# Mutating a nanobody against bacterial holo-[acyl-carrier-protein] synthase

Target, holo-[acyl-carrier-protein] synthase: MKAWTTMIIGIGTDIIEIERIAKSHRQYGNKFLTRIFTQEEIRYAMAKKNPYPSLAVRFAAKEALIKATREGKFHNFDWLEAAIDTQNNGVPHFRFQNALARFLENATVHVSLSHSQHYAAATVVIEKI

Starting nanobody (numbered sequentially, not by an antibody scheme): EVQLQASGGGLVQAGGSLRLSCAASGSISRIMTMAWYRQSPGKERELVAKSGILSSTYADSVKGRFTISNDAAKNTVDLQMNSLKPEDTAVYYCNALVRLAPPDDLAIADVWGQGTQVTVSS

Computed backbone of the complex, before any changes:
């Protein structure tokens, strides 16, 4: 069997202080959350005792995705077009909508999330067949 | 801090064309996306087209007839509207999603331009 050849076409990483997410939520309320996170992402995070590590890694994941695909002067994604979905085994993956889904239809997007007590980080790798 | 100026509206016969232009000024490096919305009398404001750096999103009702394009040198986002129908009559609004200035730069806000009337006669 011949293996398909893939190429990495982008990589991005982002690190953020979890407290900055918490502070922004306190200051701007629900509008902060609903501009950045899908309803499914909000429900997932808010079910936890402390939602902010989960929100912070998702914020970092979207920043890393932008960096992995970023070109030109304007930021290129509505953040609601991407969401982190956690499979039954707890492994995160991206789910995409609209223009972003069409752009990525022939690519595989890998994401890895991590946080400590104070920081959240995400790395995104984009491969194309 | 980001300001949007929309232009190009007017009256046109069915089957005709118009080009809307939206010029952004101010802290344009904080702009994440730009889009065109429209609102017909008695209806909710709806997305018409959203500009992406790699590809664009269109409402089903305008696919194949409308084209959104940007000009990074002029900081403009244009909407070319072809094969116009009376149903396209609406006030058209330019929109940007903008990250706030530090230290609040995790937050995102909408910025709206003034509406421009498009009227398509039979």
């Amino acid at each position: 069997m011949k293996a398909w050849t893939t190429m990495i076409i982008g990589i991005g990483t982002d690190i953020i202080e979890i407290e900055r997410i918490a502070k922004s939520h306190r200051q701007y309320g629900n509008k902060f959350l609903t501009r950045i996170f899908t309803q499914e992402e909000i429900r997932y995070a808010m079910a936890k005792k402390n939602p902010y590590p989960s929100l912070a890694v998702r914020f970092a994941a979207k920043e890393a995705l932008i960096k992995a695909t970023r070109e030109g002067k304007f930021h290129n994604f509505d953040w609601l077009e991407a969401a982190i979905d956690t499979q039954n085994n707890g492994v995160p993956h991206f789910r995409f909508q609209n223009a972003l889904a069409r752009f990525l239809e022939n690519a595989t997007v890998h994401v890895s999330l991590s946080h400590s007590q104070h920081y959240a980080a995400a790395t995104v790798v984009i491969e194309k067949i | 801090e980001v300001q949007l100026q929309a232009s190009g509206g007017g009256l046109v016969q069915a089957g005709g064309s118009l080009r809307l232009s939206c010029a952004a000024s101010g802290s344009i490096s904080r702009i994440m996306t730009m889009a065109w919305y429209r609102q017909s009398p008695g209806k909710e404001r709806e997305l018409v087209a959203k500009s992406g750096i790699l590809s664009s999103t269109y409402a089903d009702s305008v696919k194949g007839r409308f084209t959104i394009s940007n000009d990074a040198a002029k900081n403009t986002v244009d909407l070319q509207m072809n094969s116009l129908k009376p149903e396209d009559t609406a006030v058209y609004y330019c929109n940007a999603l903008v990250r706030l200035a530090p230290p609040d730069d995790l937050a995102i806000a909408d910025v709206w331009g003034q509406g421009t009337q498009v009227t398509v006669s039979s």

All structures and binding effects here are model predictions, not experimental findings.

## Round 1

With binder Arg30 mutated to Tyr and Leu97 to Ala, predicted binding strength is lower than for the baseline, the best design so far (here, the starting nanobody).

Arg30 in CDR1 has no consistent target contact, and Leu97 in CDR3 only grazes the target's Arg35 and Asp78. The variant cannot be placed reliably, which such light contacts don't explain. Neither mutation is kept.

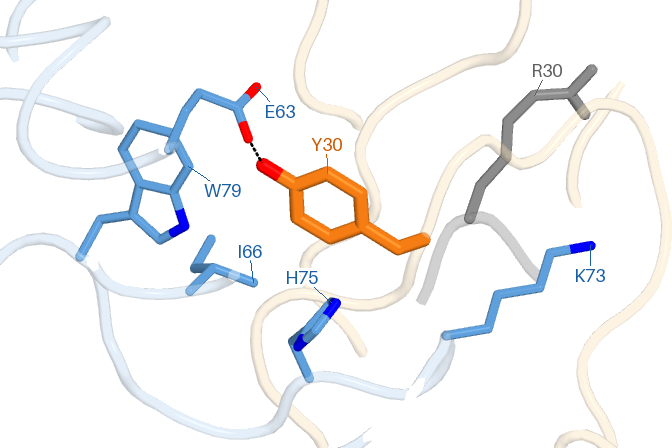
Arg30 to Tyr near target Glu63, Lys73, His75 and Trp79, with the old side chain gray, the new one orange and target residues blue. Here and below, any dashes link polar atoms that lie close in one sampled model; the text goes by what most predictions agree on, which may be fewer bonds.

## Round 2

Computationally, the binder carrying Thr57 to Asn and Ala107 to Leu binds more favorably than the baseline.

In CDR2, Thr57 hardly reaches the target, whereas Asn57 hydrogen-bonds to target Glu81, Arg102 and the Ala99 backbone and rests against Asn98. An amide both donates and accepts hydrogen bonds, which suits this mixed-charge patch. In CDR3, Leu107 keeps alanine's contact with target Tyr28 and extends to Phe32, although binder Leu100 leaves Tyr28. Either mutation could supply the gain, and both carry forward.

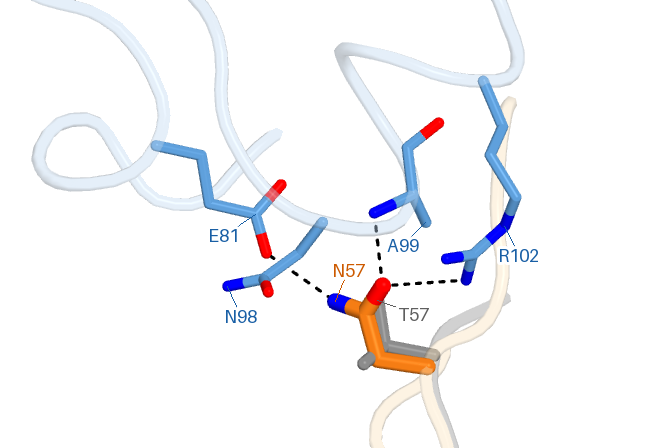
Thr57 to Asn with target Glu81, Asn98, Ala99 and Arg102.

## Round 3

For Asn57 to Thr plus Leu107 to Gly, the affinity prediction is a steep decline from the baseline.

No dependable binding mode emerges. The mutations remove the amide that bonds to target Glu81 and Arg102 and the side chain covering Tyr28 and Phe32. Since the starting nanobody docks with Thr57, I suspect the glycine, which can also loosen a loop. Both are discarded.

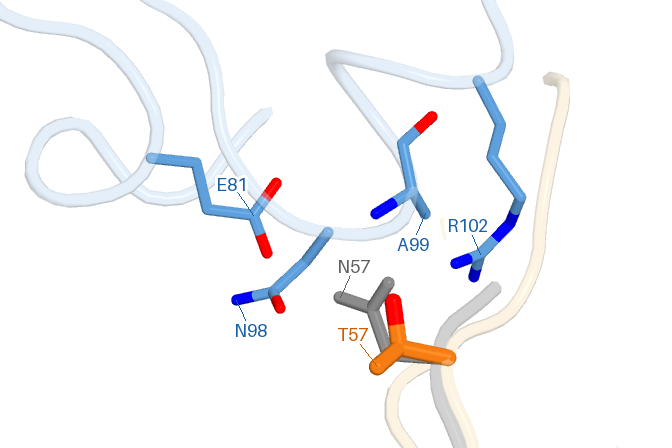
Asn57 to Thr, overlaid on the baseline's pose, with target Glu81, Asn98, Ala99 and Arg102.

## Round 4

The variant with Arg99 to Lys and Pro103 to Gln, both in CDR3, is predicted to perform far worse than the baseline.

Binder Arg99 forms a salt bridge with target Glu63, while Pro103 just brushes target Arg20. The variant's placement is uncertain. Lysine keeps the charge but lacks arginine's reach and forked hydrogen bonding, and losing proline may relax the loop. Either could be responsible, and neither stays.

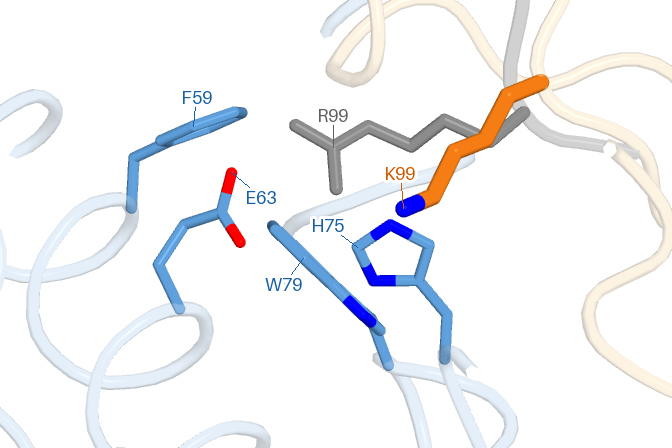
Arg99 to Lys, overlaid on the baseline's pose, with target Phe59, Glu63, His75 and Trp79.

## Round 5

With Leu54 to Ser and Ser56 to Ala included, the binder is expected to outbind the baseline.

Ser54 gives up leucine's contact with target Asn76 but still meets Phe103. Ala56 retains the hydrogen bond to target Arg102, which uses the binder's backbone. Nearby, binder Ile53 gains contact with target Leu100, Ile31 with Phe74, and Met32 a backbone hydrogen bond with Phe77, while Ser55 and Asn57 lie less snugly against Ala99. Smaller side chains may let CDR2 settle differently. Both mutations join the baseline.

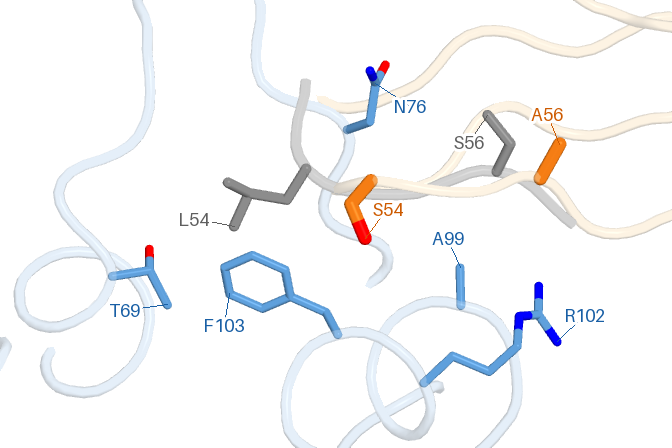
Leu54 to Ser and Ser56 to Ala with target Thr69, Asn76, Arg102 and Phe103.

## Round 6

With Leu97 to Ser and Ala109 to Glu, predicted binding strength is higher than for the baseline.

Leu97 rests against target Arg35 and Ala109 has no regular partner; afterwards, both positions only skim Arg35. The gains appear elsewhere in CDR3: binder Leu106 meets target Phe32, and Ile108 contacts Ile36 and makes a backbone hydrogen bond to Arg35. The loop may seat better, and glutamate plausibly suits this positive surface. Both are kept.

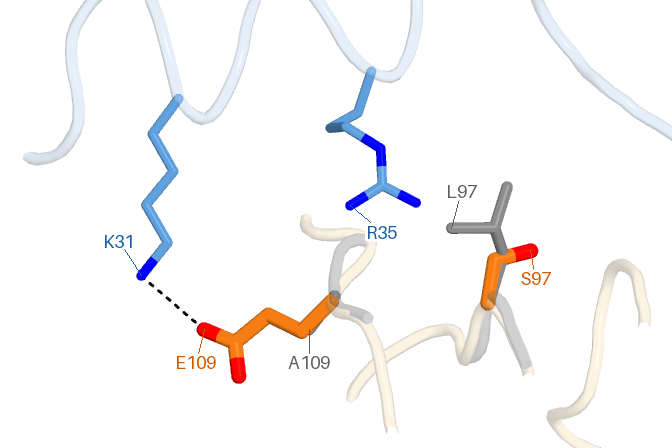
Leu97 to Ser and Ala109 to Glu with target Lys31 and Arg35.

## Round 7

Computationally, the binder carrying Asn57 to His and Asp110 to Trp binds much less favorably than the baseline.

His57 hydrogen-bonds to target Asn98 but forfeits the bonds to Glu81, Arg102 and the Ala99 backbone. In CDR3, Trp110 lies against target Arg35 where aspartate made a salt bridge. Binder Glu109 picks up a bridge to Arg35, apparently without making up for these losses. The baseline stands.

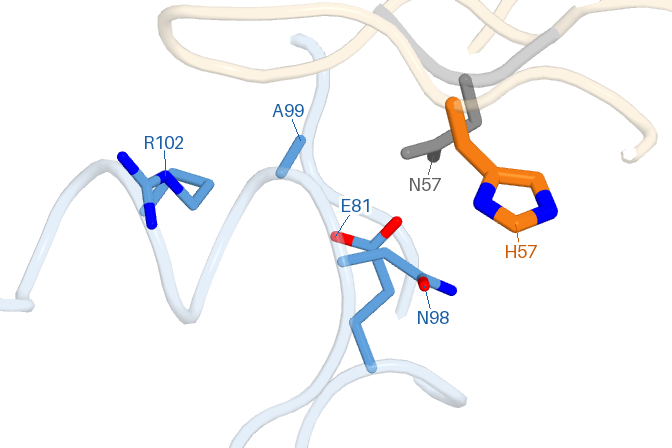
Asn57 to His with target Glu81, Asn98, Ala99 and Arg102.

## Round 8

For Ser29 to Tyr plus Arg99 to Tyr, the affinity prediction is a sharp drop from the baseline.

The variant finds no trustworthy docking position. Ser29 in CDR1 bonds to target His75 through its backbone, which tyrosine could in principle preserve. Tyr99, however, cannot form arginine's salt bridge with target Glu63. Together with round 4, this suggests arginine matters here, though neither round isolates it. Both mutations are dropped.

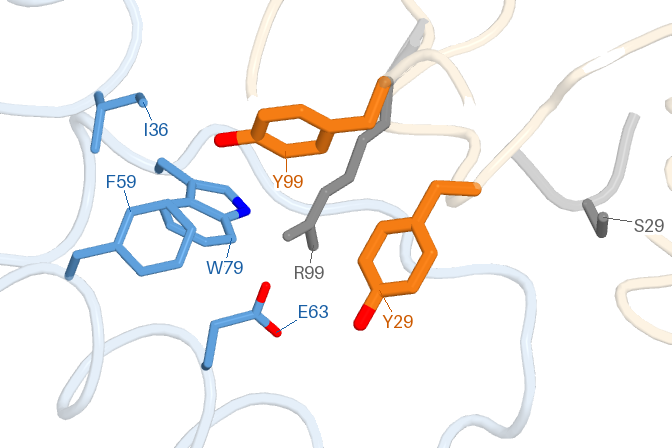
Arg99 to Tyr and Ser29 to Tyr with target Ile36, Phe59, Glu63 and Trp79.

## Round 9

The variant with Gly52 to Asn and Glu109 to Asp is predicted to perform worse than the baseline.

Gly52 in CDR2 hardly meets the target, whereas Asn52 hydrogen-bonds to target Glu81 and leans on Ala99. Asp109 only grazes target Lys31 and Arg35. Other contacts appear too, but binder Ile53 loses target Leu100. Perhaps a side chain at 52 displaces its neighbor, though the contacts don't clearly explain the decline. Neither mutation stays.

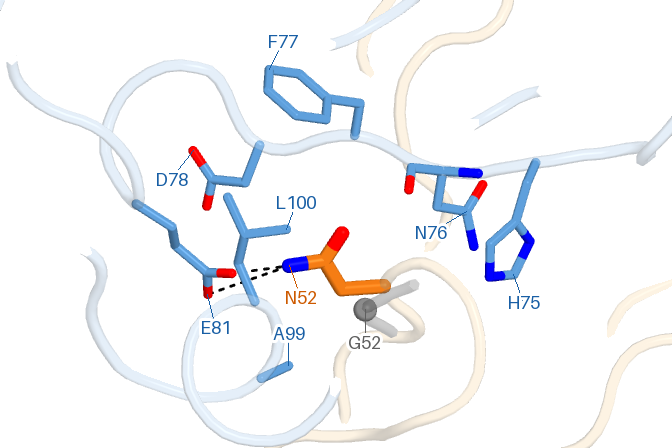
Gly52 to Asn with target Asn76, Glu81, Ala99 and Leu100.

## Round 10

With Ile53 to Arg and Leu107 to Ser included, the binder is expected to fall far short of the baseline.

Ile53 nestles against target Leu100 and Phe103, its backbone bonded to Asn76, and Leu107 covers target Tyr28 and Phe32. The variant has no credible bound arrangement, probably because charged or polar side chains suit these greasy patches poorly. The baseline is unchanged.

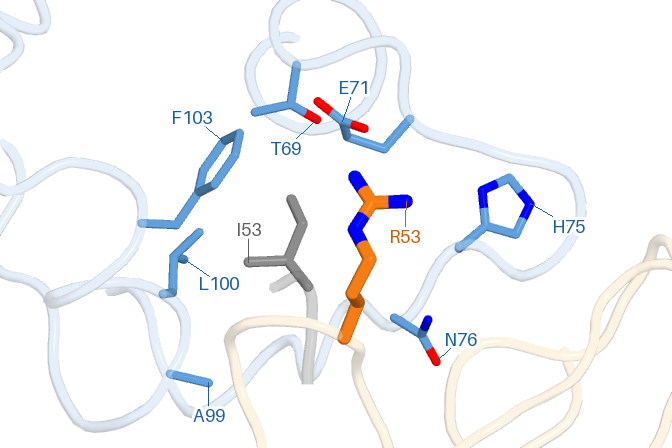
Ile53 to Arg, overlaid on the baseline's pose, with target Thr69, Asn76, Leu100 and Phe103.

## Round 11

With Ser54 to Leu and Leu107 to Ala, both reversions, predicted binding strength is far lower than for the baseline.

Ala107 reaches target Tyr28 but not Phe32. Leu54 touches target Phe103 as serine did, but binder Ile53 trades Leu100 and Phe103 for Asn76, and Met32 loses its backbone bond to target Phe77. Bulk at 54 may push Ile53 out of place. Neither reversion is kept.

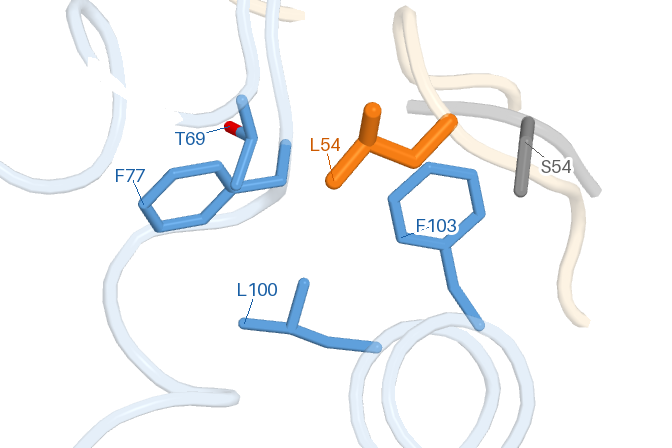
Ser54 to Leu, with the old binder overlaid on the new pose, near target Thr69, Phe77, Leu100 and Phe103.

## Round 12

Computationally, the binder carrying Met32 to Tyr and Ser54 to Met binds less favorably than the baseline.

In CDR1, Tyr32 keeps methionine's backbone bonds to target Asn76 and Phe77 and its contact with Trp79, and adds His75. Met54 still meets target Phe103. Yet binder Ile53 again exchanges target Leu100 for Asn76, consistent with crowding from position 54, and Leu107 loses Phe32. Both mutations are set aside.

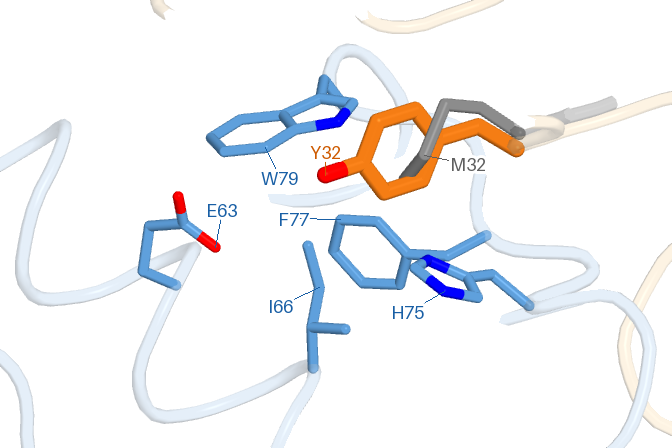
Met32 to Tyr with target His75, Phe77 and Trp79.

## Round 13

For Met32 to Thr plus Ser54 to Gly, the affinity prediction is an improvement over the baseline.

Thr32 lets go of target Trp79 but preserves the backbone bonds to Asn76 and Phe77, and Gly54 scarcely reaches Phe103. At target Arg35, a hydrogen bond from binder Ser97 replaces one from Ile108. These changes don't obviously explain a gain, though threonine favors an extended backbone and glycine may ease the CDR2 turn. Both carry forward.

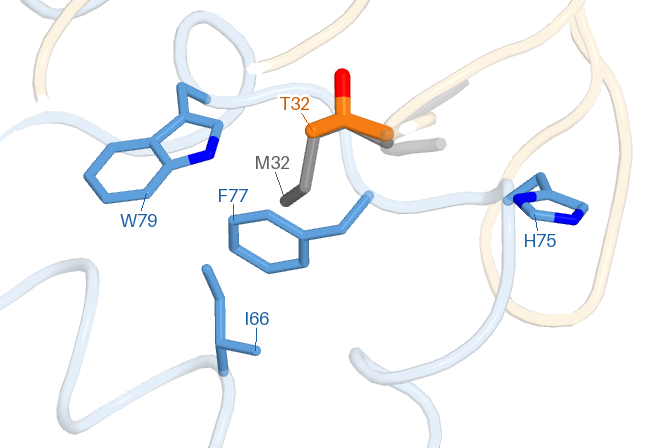
Met32 to Thr with target Ile66, His75, Phe77 and Trp79.

## Round 14

The variant with Asp104 to Thr and Leu107 to Gly is predicted to perform much worse than the baseline.

Both CDR3 residues hold target Tyr28: Asp104 hydrogen-bonds to it and lies against it, while Leu107 spans it and Phe32. The variant cannot be positioned with any certainty. Gly107 also features in round 3, so threonine's own effect is unclear. Neither is adopted.

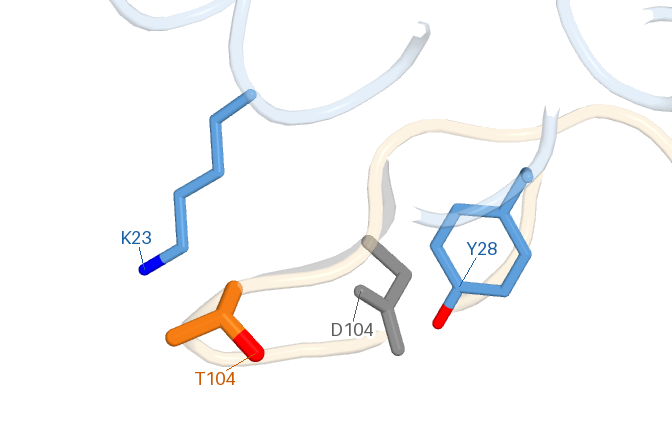
Asp104 to Thr, overlaid on the baseline's pose, with target Lys23 and Tyr28.

## Round 15

With Ile31 to Asn and Gly52 to Leu included, the binder is expected to underperform the baseline badly.

Ile31 in CDR1 rests on target His75 and bonds to it through the backbone; Gly52 lies just within reach of target Asn76 and Ala99. No convincing complex emerges. Asparagine offers less nonpolar surface, and leucine may not fit at 52, echoing round 9. Both are discarded.

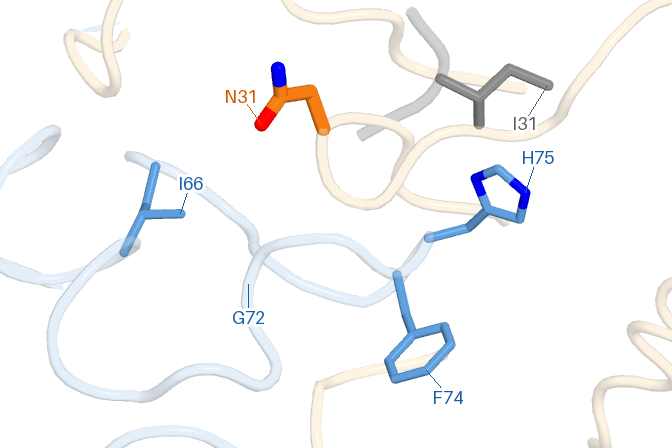
Ile31 to Asn, overlaid on the baseline's pose, with target Ile66, Gly72, Phe74 and His75.

## Round 16

With Gly54 to Leu and Leu107 to Ala, predicted binding strength is much lower than for the baseline.

Leu54 gains fuller contact with target Phe103, but Ala107 loses Phe32. Binder Ile53 slips off target Thr69 and Glu71, and Thr32 loses its backbone bond to Phe77. This resembles round 11, again without separating the two mutations. Neither is kept.

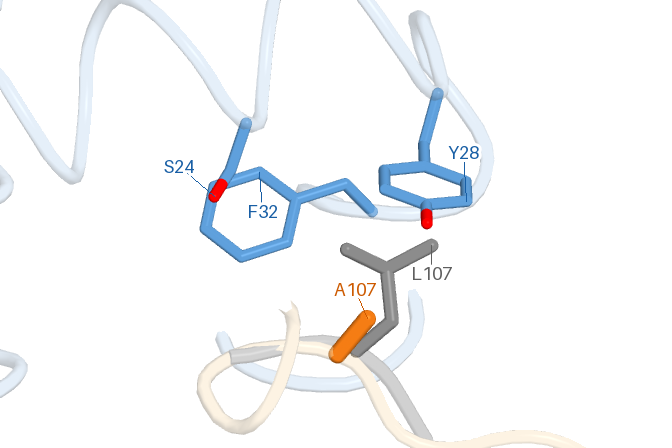
Leu107 to Ala with target Ser24, Tyr28 and Phe32.

## What the predictions favor

The best design comes from round 13 and is predicted to bind far better than the start, with a confidently modelled interface. It carries Met32 to Thr, Leu54 to Gly, Ser56 to Ala, Thr57 to Asn, Leu97 to Ser, Ala107 to Leu and Ala109 to Glu.

Final nanobody: EVQLQASGGGLVQAGGSLRLSCAASGSISRITTMAWYRQSPGKERELVAKSGIGSANYADSVKGRFTISNDAAKNTVDLQMNSLKPEDTAVYYCNASVRLAPPDDLLIEDVWGQGTQVTVSS

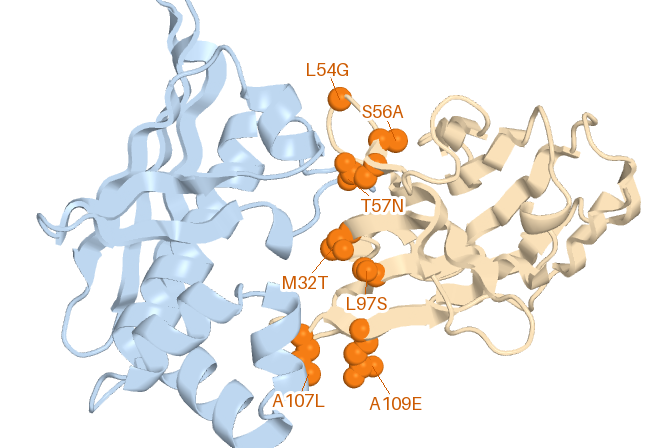
The final complex, with the target pale blue, the binder pale orange and side chains that differ from the start as orange spheres.

Mutations come in pairs throughout, so individual preferences are inferences. In CDR3, the predictions favor hydrophobic side chains: Leu106 against target Ile16, Ile21, Phe32 and Phe59, Leu107 across Tyr28 and Phe32, and Ile108 against Ile36 and Trp79. Polar partners surround them. Binder Arg99 pairs with target Glu63, Asp104 with Tyr28, Asp105 with Arg20, Glu109 with Lys31, and Ser97 and Asp110 with Arg35.

In CDR2, they favor hydrophobic Ile53 against target Leu100 and Phe103, small neighbors at 52 and 54, and Asn57 linking target Glu81 and Arg102. Binder Lys50 pairs with target Asp78. CDR1 holds the target's His75 to Phe77 stretch largely through backbone bonds, and threonine suffices at binder position 32.

The predictions argue against shrinking binder Leu107, replacing Arg99 or Asn57, charging position 53, removing the charge at 110, and adding bulk at 52 or 54, even when that bulk makes new contacts of its own.